Designing a nanobody against a Rhodococcus DUF2510 domain-containing protein

Target sequence: MAVPLLLGGAGTIWKVRHDPSSAAAEVERASEAREMEAVRLASQQQRQDAERASRAASVPAIEASIKTMADEHAGKGLIDGSIISVTCSPVSGGSTDDLTESTTVFECFAATQDNGDGTKSGYKYHETMNWTTGKATYGLGAP

Starting nanobody, numbered sequentially rather than by an antibody scheme: DVQLVESGGGLVQPGGSLRLSCAASESIDSNYHMAWYRQGPGEQRELVAVIAHFDAASYADSVKGRFTISRDNAKNMVYLLMSNLRPEDTAVYYCNRASPEPWGQGTQVTVSS

Backbone model:
């Protein structure tokens, strides 16, 4: 490595002026690599947080869709009563936070009566959400 | 792969209304959850509304009562009717098939006096 900036006596200028130490160059490359990896990990974390938030936010929509179906069932006499609430949650072992799962199976409870003692009566429903495609399947009964 | 094209954005005054449209290149029947997201300057993309089976809808708290999601499956269209717009609604709006991909280019909504 050589530079025209310092042209003193022959043989002395090439190494002193323009040849950065190989240890200093390695430290700089290592620092740059650490910064790039940190940016990559932060970007990955941001995408993962957004996906988890999207999955969690789908639960109220799932509950609303089950309520719509349960309301129709009640109107046709397939179940008794009127629907006062629907609550859905992942079945045992499932989660909306586990991004390694391509699907989540929800069990849902369509309440028709508040019994006044802290319990409710109603009907079970289910919905399976495919997070890769955005498609779902659903129905009356347990999954 | 499905392509999603958003349109209908623009500049509006606070209190104004806009209707956003999303055209899908493939069928988006009632078994798909469809969604609108928005992303403000320097912010993460955030979920705004979801439409599920039987056109059941859910909304972020910040837009409840002001925004309405709907769809027309025969035309492969999803809509977001935005009313009583506020400056904080300024963002690029995206529609999505409630899946990691694909994303369109979005449509800019700017709410400013």
């Amino acid at each position: 490595m050589a530079v025209p900036l310092l042209l003193g006596g022959a043989g002395t200028i090439w190494k002193v002026r323009h040849d950065p130490s190989s240890a200093a160059a390695e430290v700089e490359r290592a620092s740059e690599a650490r910064e790039m990896e940190a940016v990559r990990l932060a970007s990955q974390q941001q995408r993962q947080d957004a996906e988890r938030a999207s999955r969690a936010a789908s639960v109220p929509a799932i509950e609303a869709s089950i309520k719509t179906m349960a309301d129709e069932h009640a109107g046709k006499g397939l179940i008794d009563g009127s629907i006062i609430s629907v609550t859905c949650s992942p079945v045992s072992g499932g989660s909306t936070d586990d991004l390694t799962e391509s699907t989540t199976v929800f069990e849902c409870f369509a309440a028709t009566q508040d019994n006044g003692d802290g319990t409710k009566s109603g009907y079970k429903y289910h919905e399976t959400m495919n997070w890769t495609t955005g498609k779902a399947t659903y129905g009356l009964g347990a999954p | 792969d499905v392509q999603l094209v958003e349109s209908g954005g623009g500049l509006v005054q606070p209190g104004g209304s806009l209707r956003l449209s999303c055209a899908a290149s493939e069928s988006i029947d009632s078994n798909y959850h469809m969604a609108w997201y928005r992303q403000g300057p320097g912010e993460q993309r955030e979920l705004v509304a979801v439409i599920a089976h039987f056109d059941a809808a859910s909304y972020a708290d910040s837009v409840k009562g002001r925004f309405t999601i709907s769809r027309d499956n025969a035309k492969n269209m999803v809509y977001l009717l935005m009313s009583n717009l506020r400056p904080e609604d300024t963002a690029v709006y995206y529609c999505n098939r409630a899946s990691p991909e694909p994303w369109g280019q979005g449509t800019q909504v700017t709410v400013s006096s």

All structures and binding changes here are computed predictions rather than measurements.

Q: Is a gain, loss or no change predicted from His53→Phe and Phe54→Ile in the binder's CDR2?

A: A large loss. Originally, His53 hydrogen-bonds to target Glu127, and Phe54 rests against target Thr68, Met69 and Tyr138. The candidate cannot be placed reliably, so losing the polar imidazole at 53 or the aromatic ring at 54 is only a possible explanation. The starting design remains the parent sequence, the best so far.

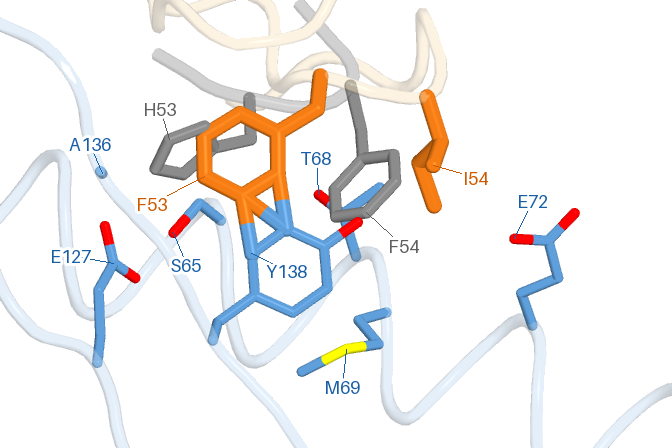
His53→Phe and Phe54→Ile near target Met69, Glu127 and Tyr138, with old side chains gray, new ones orange and target residues blue. These views use one predicted model apiece and draw its polar contacts as dashes; some don't hold up in repeat predictions, and the text doesn't count them.

Q: Would His53→Lys with Ala56→Leu, both in CDR2, likely compromise the binder's hold on the target?

A: Yes, the predicted hold is far weaker. Lysine replaces the ring beside target Ser65 and Tyr138, while leucine adds bulk where Ala56 meets target Ala64 and Ser65. No dependable complex emerges to show which matters, and both are dropped.

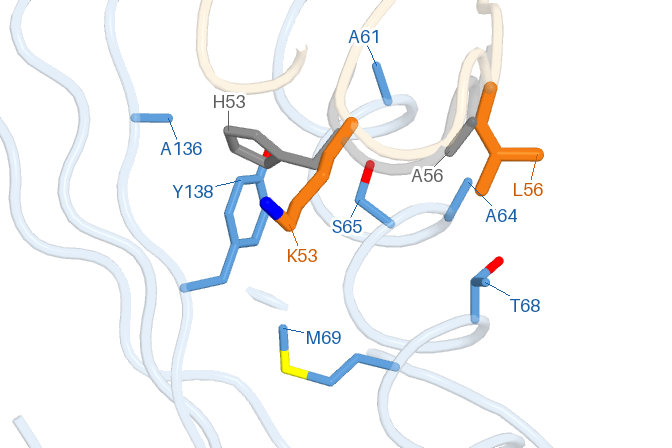
His53→Lys and Ala56→Leu near target Ala64, Ser65 and Tyr138.

Q: Claim: with Tyr32→Thr and His33→Phe in CDR1, the candidate is a better predicted binder than the parent sequence. Agree or disagree?

A: Agree, it is predicted to bind better. Phe33 gives up histidine's hydrogen bond to target Glu127, keeps the backbone bond to target Gly134, and touches target Ala61 as well as Ile62 and Met129. This nonpolar patch plausibly suits phenylalanine. Thr32 only grazes target Lys135, where tyrosine rested, and binder Asp29 gains a salt bridge to that lysine. Either mutation could be responsible, and both carry forward.

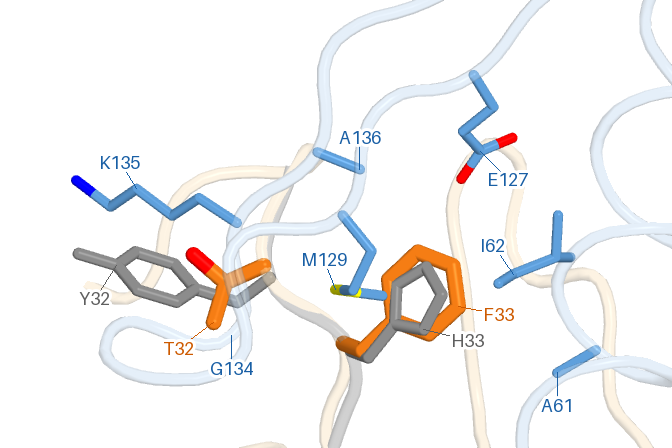
Tyr32→Thr and His33→Phe near target Ile62, Met129 and Lys135.

Q: What is your verdict on Thr32→Glu with Phe33→His: a help, a hindrance or neither for predicted binding?

A: A hindrance. Glu32 lies against target Lys135, and His33 regains its bond to target Glu127 but leaves target Ala61. The added polarity apparently does not make up for the nonpolar contact, so the parent sequence stays.

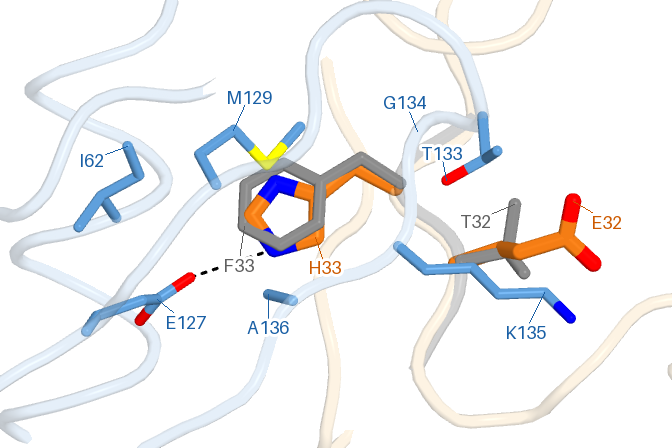
Thr32→Glu and Phe33→His near target Glu127, Met129 and Lys135.

Q: Gain, loss or no change from Asn31→Asp in CDR1 with Ala98→Tyr in CDR3?

A: A predicted gain, and both are kept. Ala98 only brushes the target, whereas Tyr98 lies against target Ser54, Ser58, Met129 and Trp131 and hydrogen-bonds to both serines' backbones. Asp31 retains asparagine's bonds to target Ala136 and Tyr138. The larger ring may fill unused space, but the new charge could also contribute.

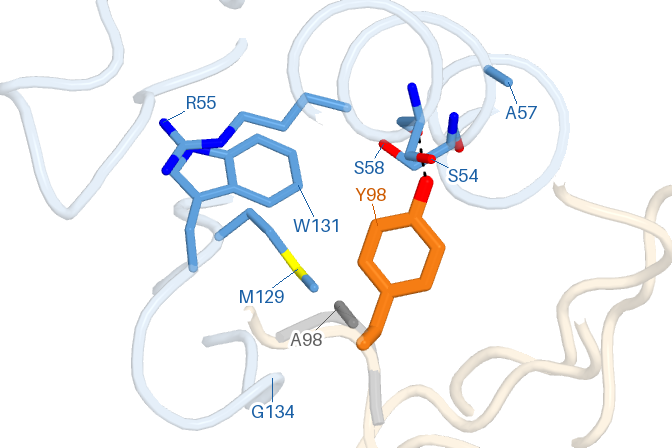
Ala98→Tyr near target Ser54, Ser58, Met129 and Trp131.

Q: Would Phe54→Trp likely compromise the binder's hold?

A: Yes, it is expected to loosen, so Phe54 stays. Both rings meet target Ser65, Thr68, Met69 and Tyr138. Elsewhere, binder Tyr98 no longer rests on target Ser54, while binder Phe33 and Leu47 gain contacts. The bigger ring may shift the fit, though the contacts give no clear cause.

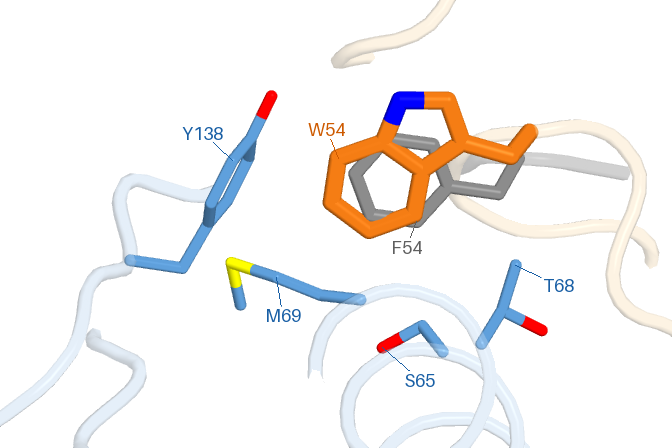
Phe54→Trp near target Ser65, Thr68, Met69 and Tyr138.

Q: Claim: the Tyr98→Phe candidate outperforms the parent sequence. Agree or disagree?

A: Disagree; predicted binding is about equal, and Tyr98 stays. Removing the hydroxyl costs the hydrogen bonds to the target backbone, but the ring still touches target Ser58, Met129 and Trp131. Those bonds therefore seem to add little.

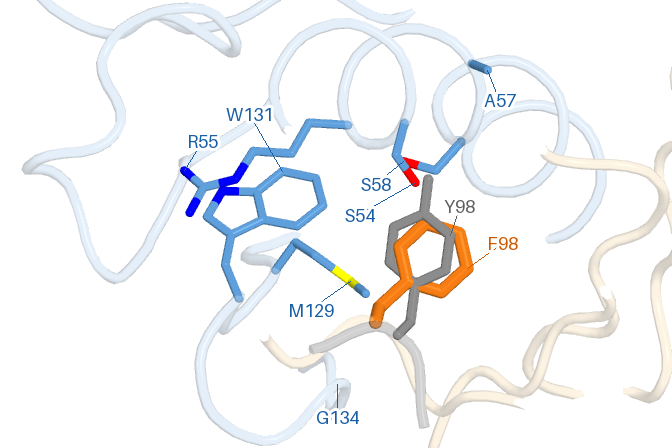
Tyr98→Phe near target Ser54, Ser58 and Trp131.

Q: Is His53→Pro in CDR2 a help, a hindrance or neither?

A: A predicted help, and it joins the parent sequence. Proline loses histidine's hydrogen bonds to target Ser65 and Glu127 but stays against target Ser65 and Tyr138. Binder Phe33 regains target Ala61, and framework Leu47 regains target Ala57. Proline's compact, rigid ring may shape the loop so that the binder sits better.

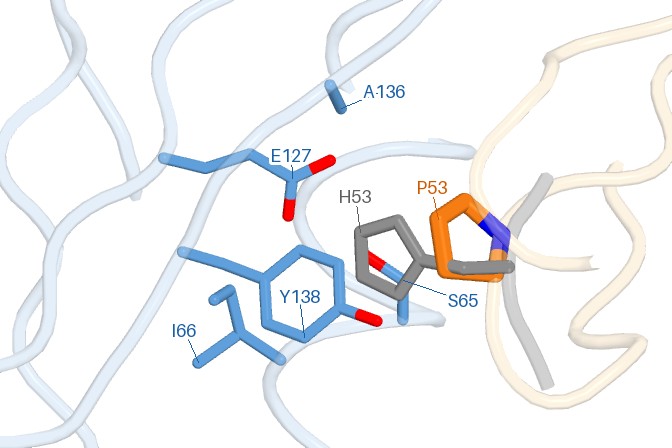
His53→Pro near target Ser65, Glu127 and Tyr138.

Q: Gain, loss or no change from Phe33→Met in CDR1?

A: Essentially no predicted change, so Phe33 remains. Methionine keeps the contact with target Met129 and the backbone bond to target Gly134, but loses target Ala61, Ile62 and Ala136. Binder Pro53 now reaches that last alanine, which may compensate.

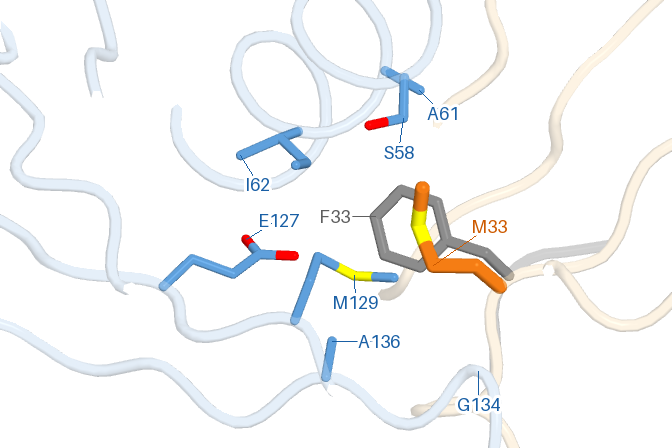
Phe33→Met near target Ala61, Ile62 and Met129.

Q: Would Ser58→Val in the binder's CDR2 likely compromise its hold?

A: Unlikely; the modelled hold stays about the same. Serine touches target Pro60 and Ala61, valine only the latter, and binder Leu47 loses target Ala57. A nonpolar side chain seems to offer no advantage here, and serine is retained.

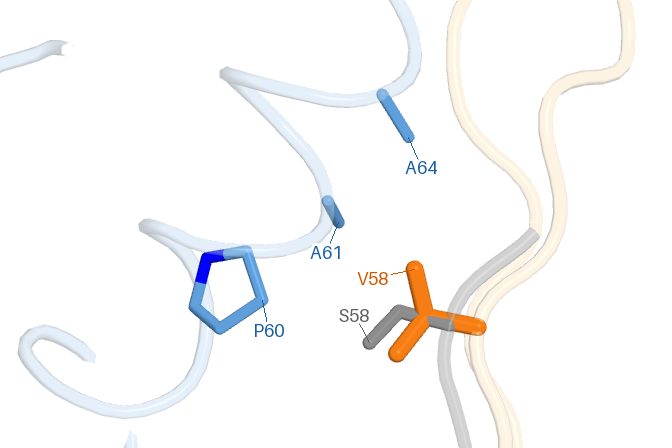
Binder Ser58→Val near target Pro60, Ala61 and Ala64.

Q: Claim: Phe33→Val with Phe54→Ser improves on the parent sequence. Agree or disagree?

A: Disagree; it is predicted to bind far worse. Val33 retains only target Met129 and the backbone bond to Gly134, while Ser54 reaches only target Thr68. Binder Asp31 also loses its grip on target Tyr138. Shrinking both rings probably leaves nonpolar surface uncovered, though their shares cannot be separated. Neither mutation is kept.

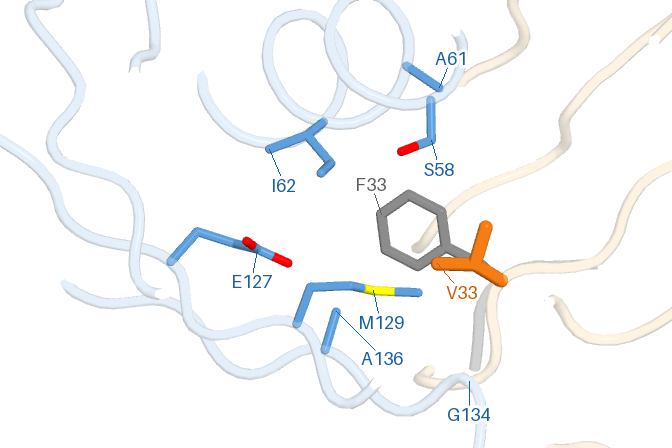
Phe33→Val near target Ile62, Met129 and Gly134.

Q: Could you give a verdict on Asp31→Asn with Pro53→His: help, hindrance or neither?

A: A predicted hindrance, and the parent sequence stands. Position 31 keeps its contacts. His53 restores hydrogen bonds to target Ser65 and Glu127, but binder Phe33 loses target Ala61 and binder Arg97 loses target Thr133. This fits the earlier preference for proline and leaves the effect of Asp31 unresolved.

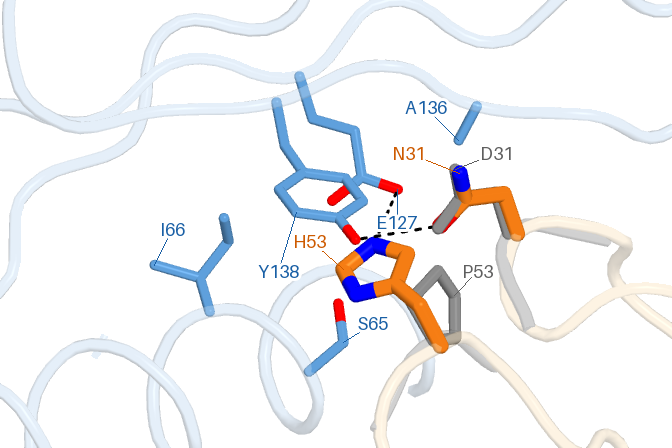
Asp31→Asn and Pro53→His near target Ser65, Glu127 and Tyr138.

Q: Gain, loss or no change from Phe54→Trp, now that its neighbor is Pro53?

A: No real change is predicted, and Phe54 stays. Tryptophan trades target Ser65 for Glu72 while keeping Thr68, Met69 and Tyr138. The same mutation is unfavorable beside binder His53, suggesting that tolerance for bulk depends on the surrounding loop.

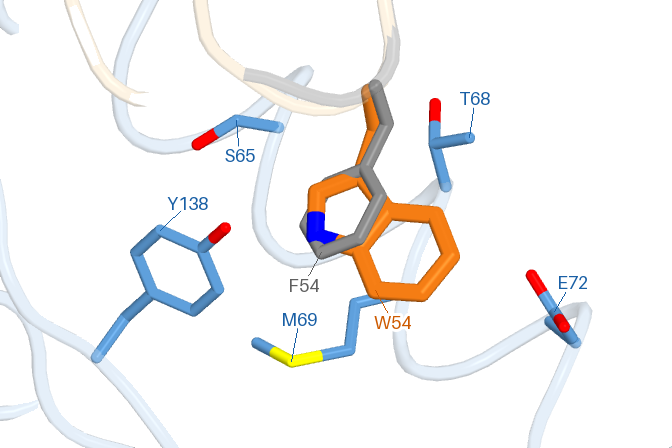
Phe54→Trp near target Met69, Glu72 and Tyr138.

Q: Would Phe33→Leu in CDR1 with Ala52→Lys in CDR2 likely compromise the hold?

A: Yes, a severe weakening is predicted, and both are discarded. In the parent sequence, both positions touch target Ala61, where a long, charged lysine may be hard to accommodate. With no trustworthy placement for the candidate, that remains an inference, and leucine may share the blame.

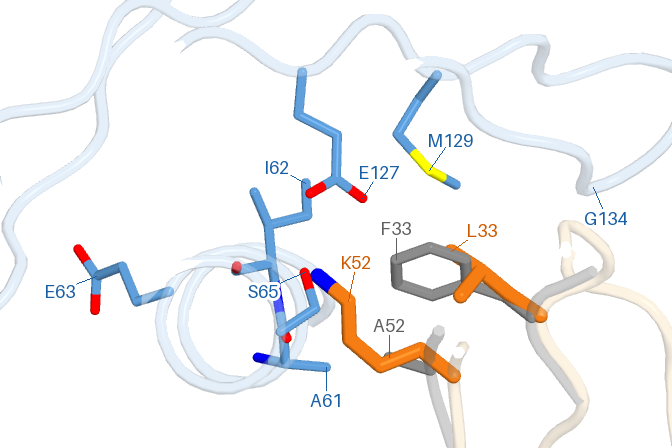
Phe33→Leu and Ala52→Lys, overlaid on the parent sequence's pose, near target Ala61, Ile62 and Met129.

Q: Claim: Thr32→Pro in CDR1 makes a better predicted binder. Agree or disagree?

A: Disagree; computed binding is far worse, so Thr32 stays. Proline sits against target Lys135, which threonine only skims, but binder Asp29 loses its salt bridge there, and binder Asp31 loses its hydrogen bonds to target Ala136 and Tyr138. Proline's restricted backbone probably disrupts the pairing of CDR1 with this target strand.

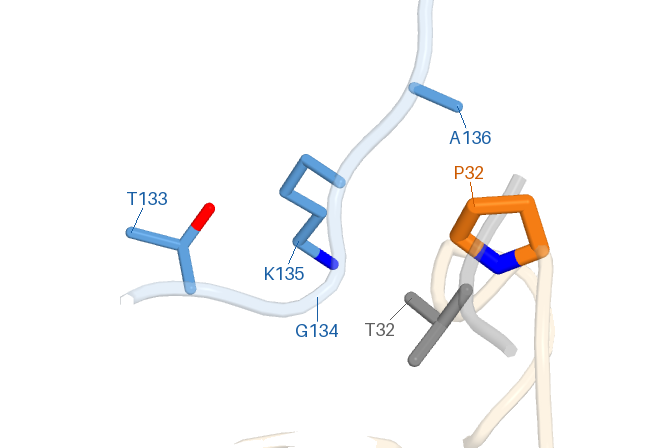
Thr32→Pro near target Thr133, Gly134, Lys135 and Ala136.

Q: How would you judge Ala52→Asp in CDR2 with Arg97→Gln in CDR3: help, hindrance or neither?

A: A major predicted hindrance, and neither is adopted. Aspartate puts charge where alanine meets target Ala61, and glutamine replaces an arginine that hydrogen-bonds to the backbone of target Thr133. Either could hurt, but the candidate's position is too uncertain to reveal its contacts.

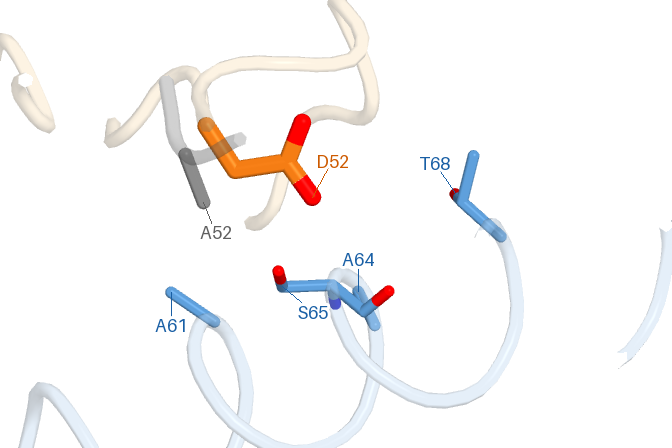
Ala52→Asp near target Ala61, Ala64 and Ser65.

Q: Gain, loss or no change from Tyr98→Pro and Pro100→Asn in CDR3?

A: No appreciable change is predicted, and the parent sequence is retained. Pro98 keeps target Trp131 but loses target Ser54 and Ser58, and binder Arg97 loses its bond to target Thr133. Asn100 settles against target Glu51, which Pro100 hardly reaches, possibly offsetting these losses.

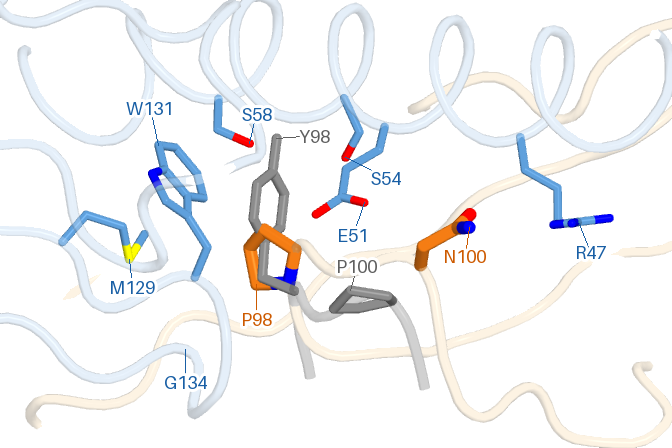
Tyr98→Pro and Pro100→Asn near target Glu51, Ser54 and Trp131.

The best design overall carries Asn31→Asp, Tyr32→Thr, His33→Phe, His53→Pro and Ala98→Tyr, and is predicted to bind far better than the start, with a confidently modelled interface.

Final sequence: DVQLVESGGGLVQPGGSLRLSCAASESIDSDTFMAWYRQGPGEQRELVAVIAPFDAASYADSVKGRFTISRDNAKNMVYLLMSNLRPEDTAVYYCNRYSPEPWGQGTQVTVSS

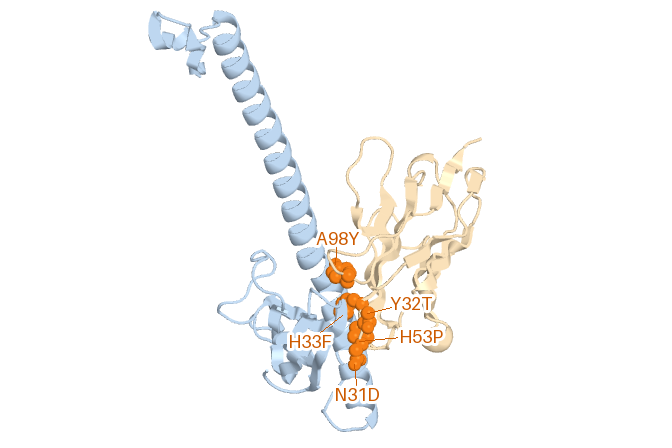
The whole final complex, with the target pale blue, the binder pale orange and side chains that differ from the start as orange spheres.

The predictions favor a CDR1 whose backbone pairs with target Gly134 and Ala136, supported by binder Asp29 at target Lys135 and binder Asp31 at target Tyr138. They favor a sizeable nonpolar residue at binder position 33, phenylalanine or methionine, against target Met129. In CDR2 they favor proline at 53 and an aromatic ring at 54, covering target Met69 and Tyr138. Binder position 98 is more permissive, with contact to target Trp131 shared by the residues that fare comparably there.

The predictions argue against proline at binder position 32. On the weaker evidence of paired mutations, they also argue against charge at 52, phenylalanine or lysine at 53, and shrinking 33 and 54 together. Hydrogen bonds to target Glu127 appear worth giving up for a closer nonpolar fit.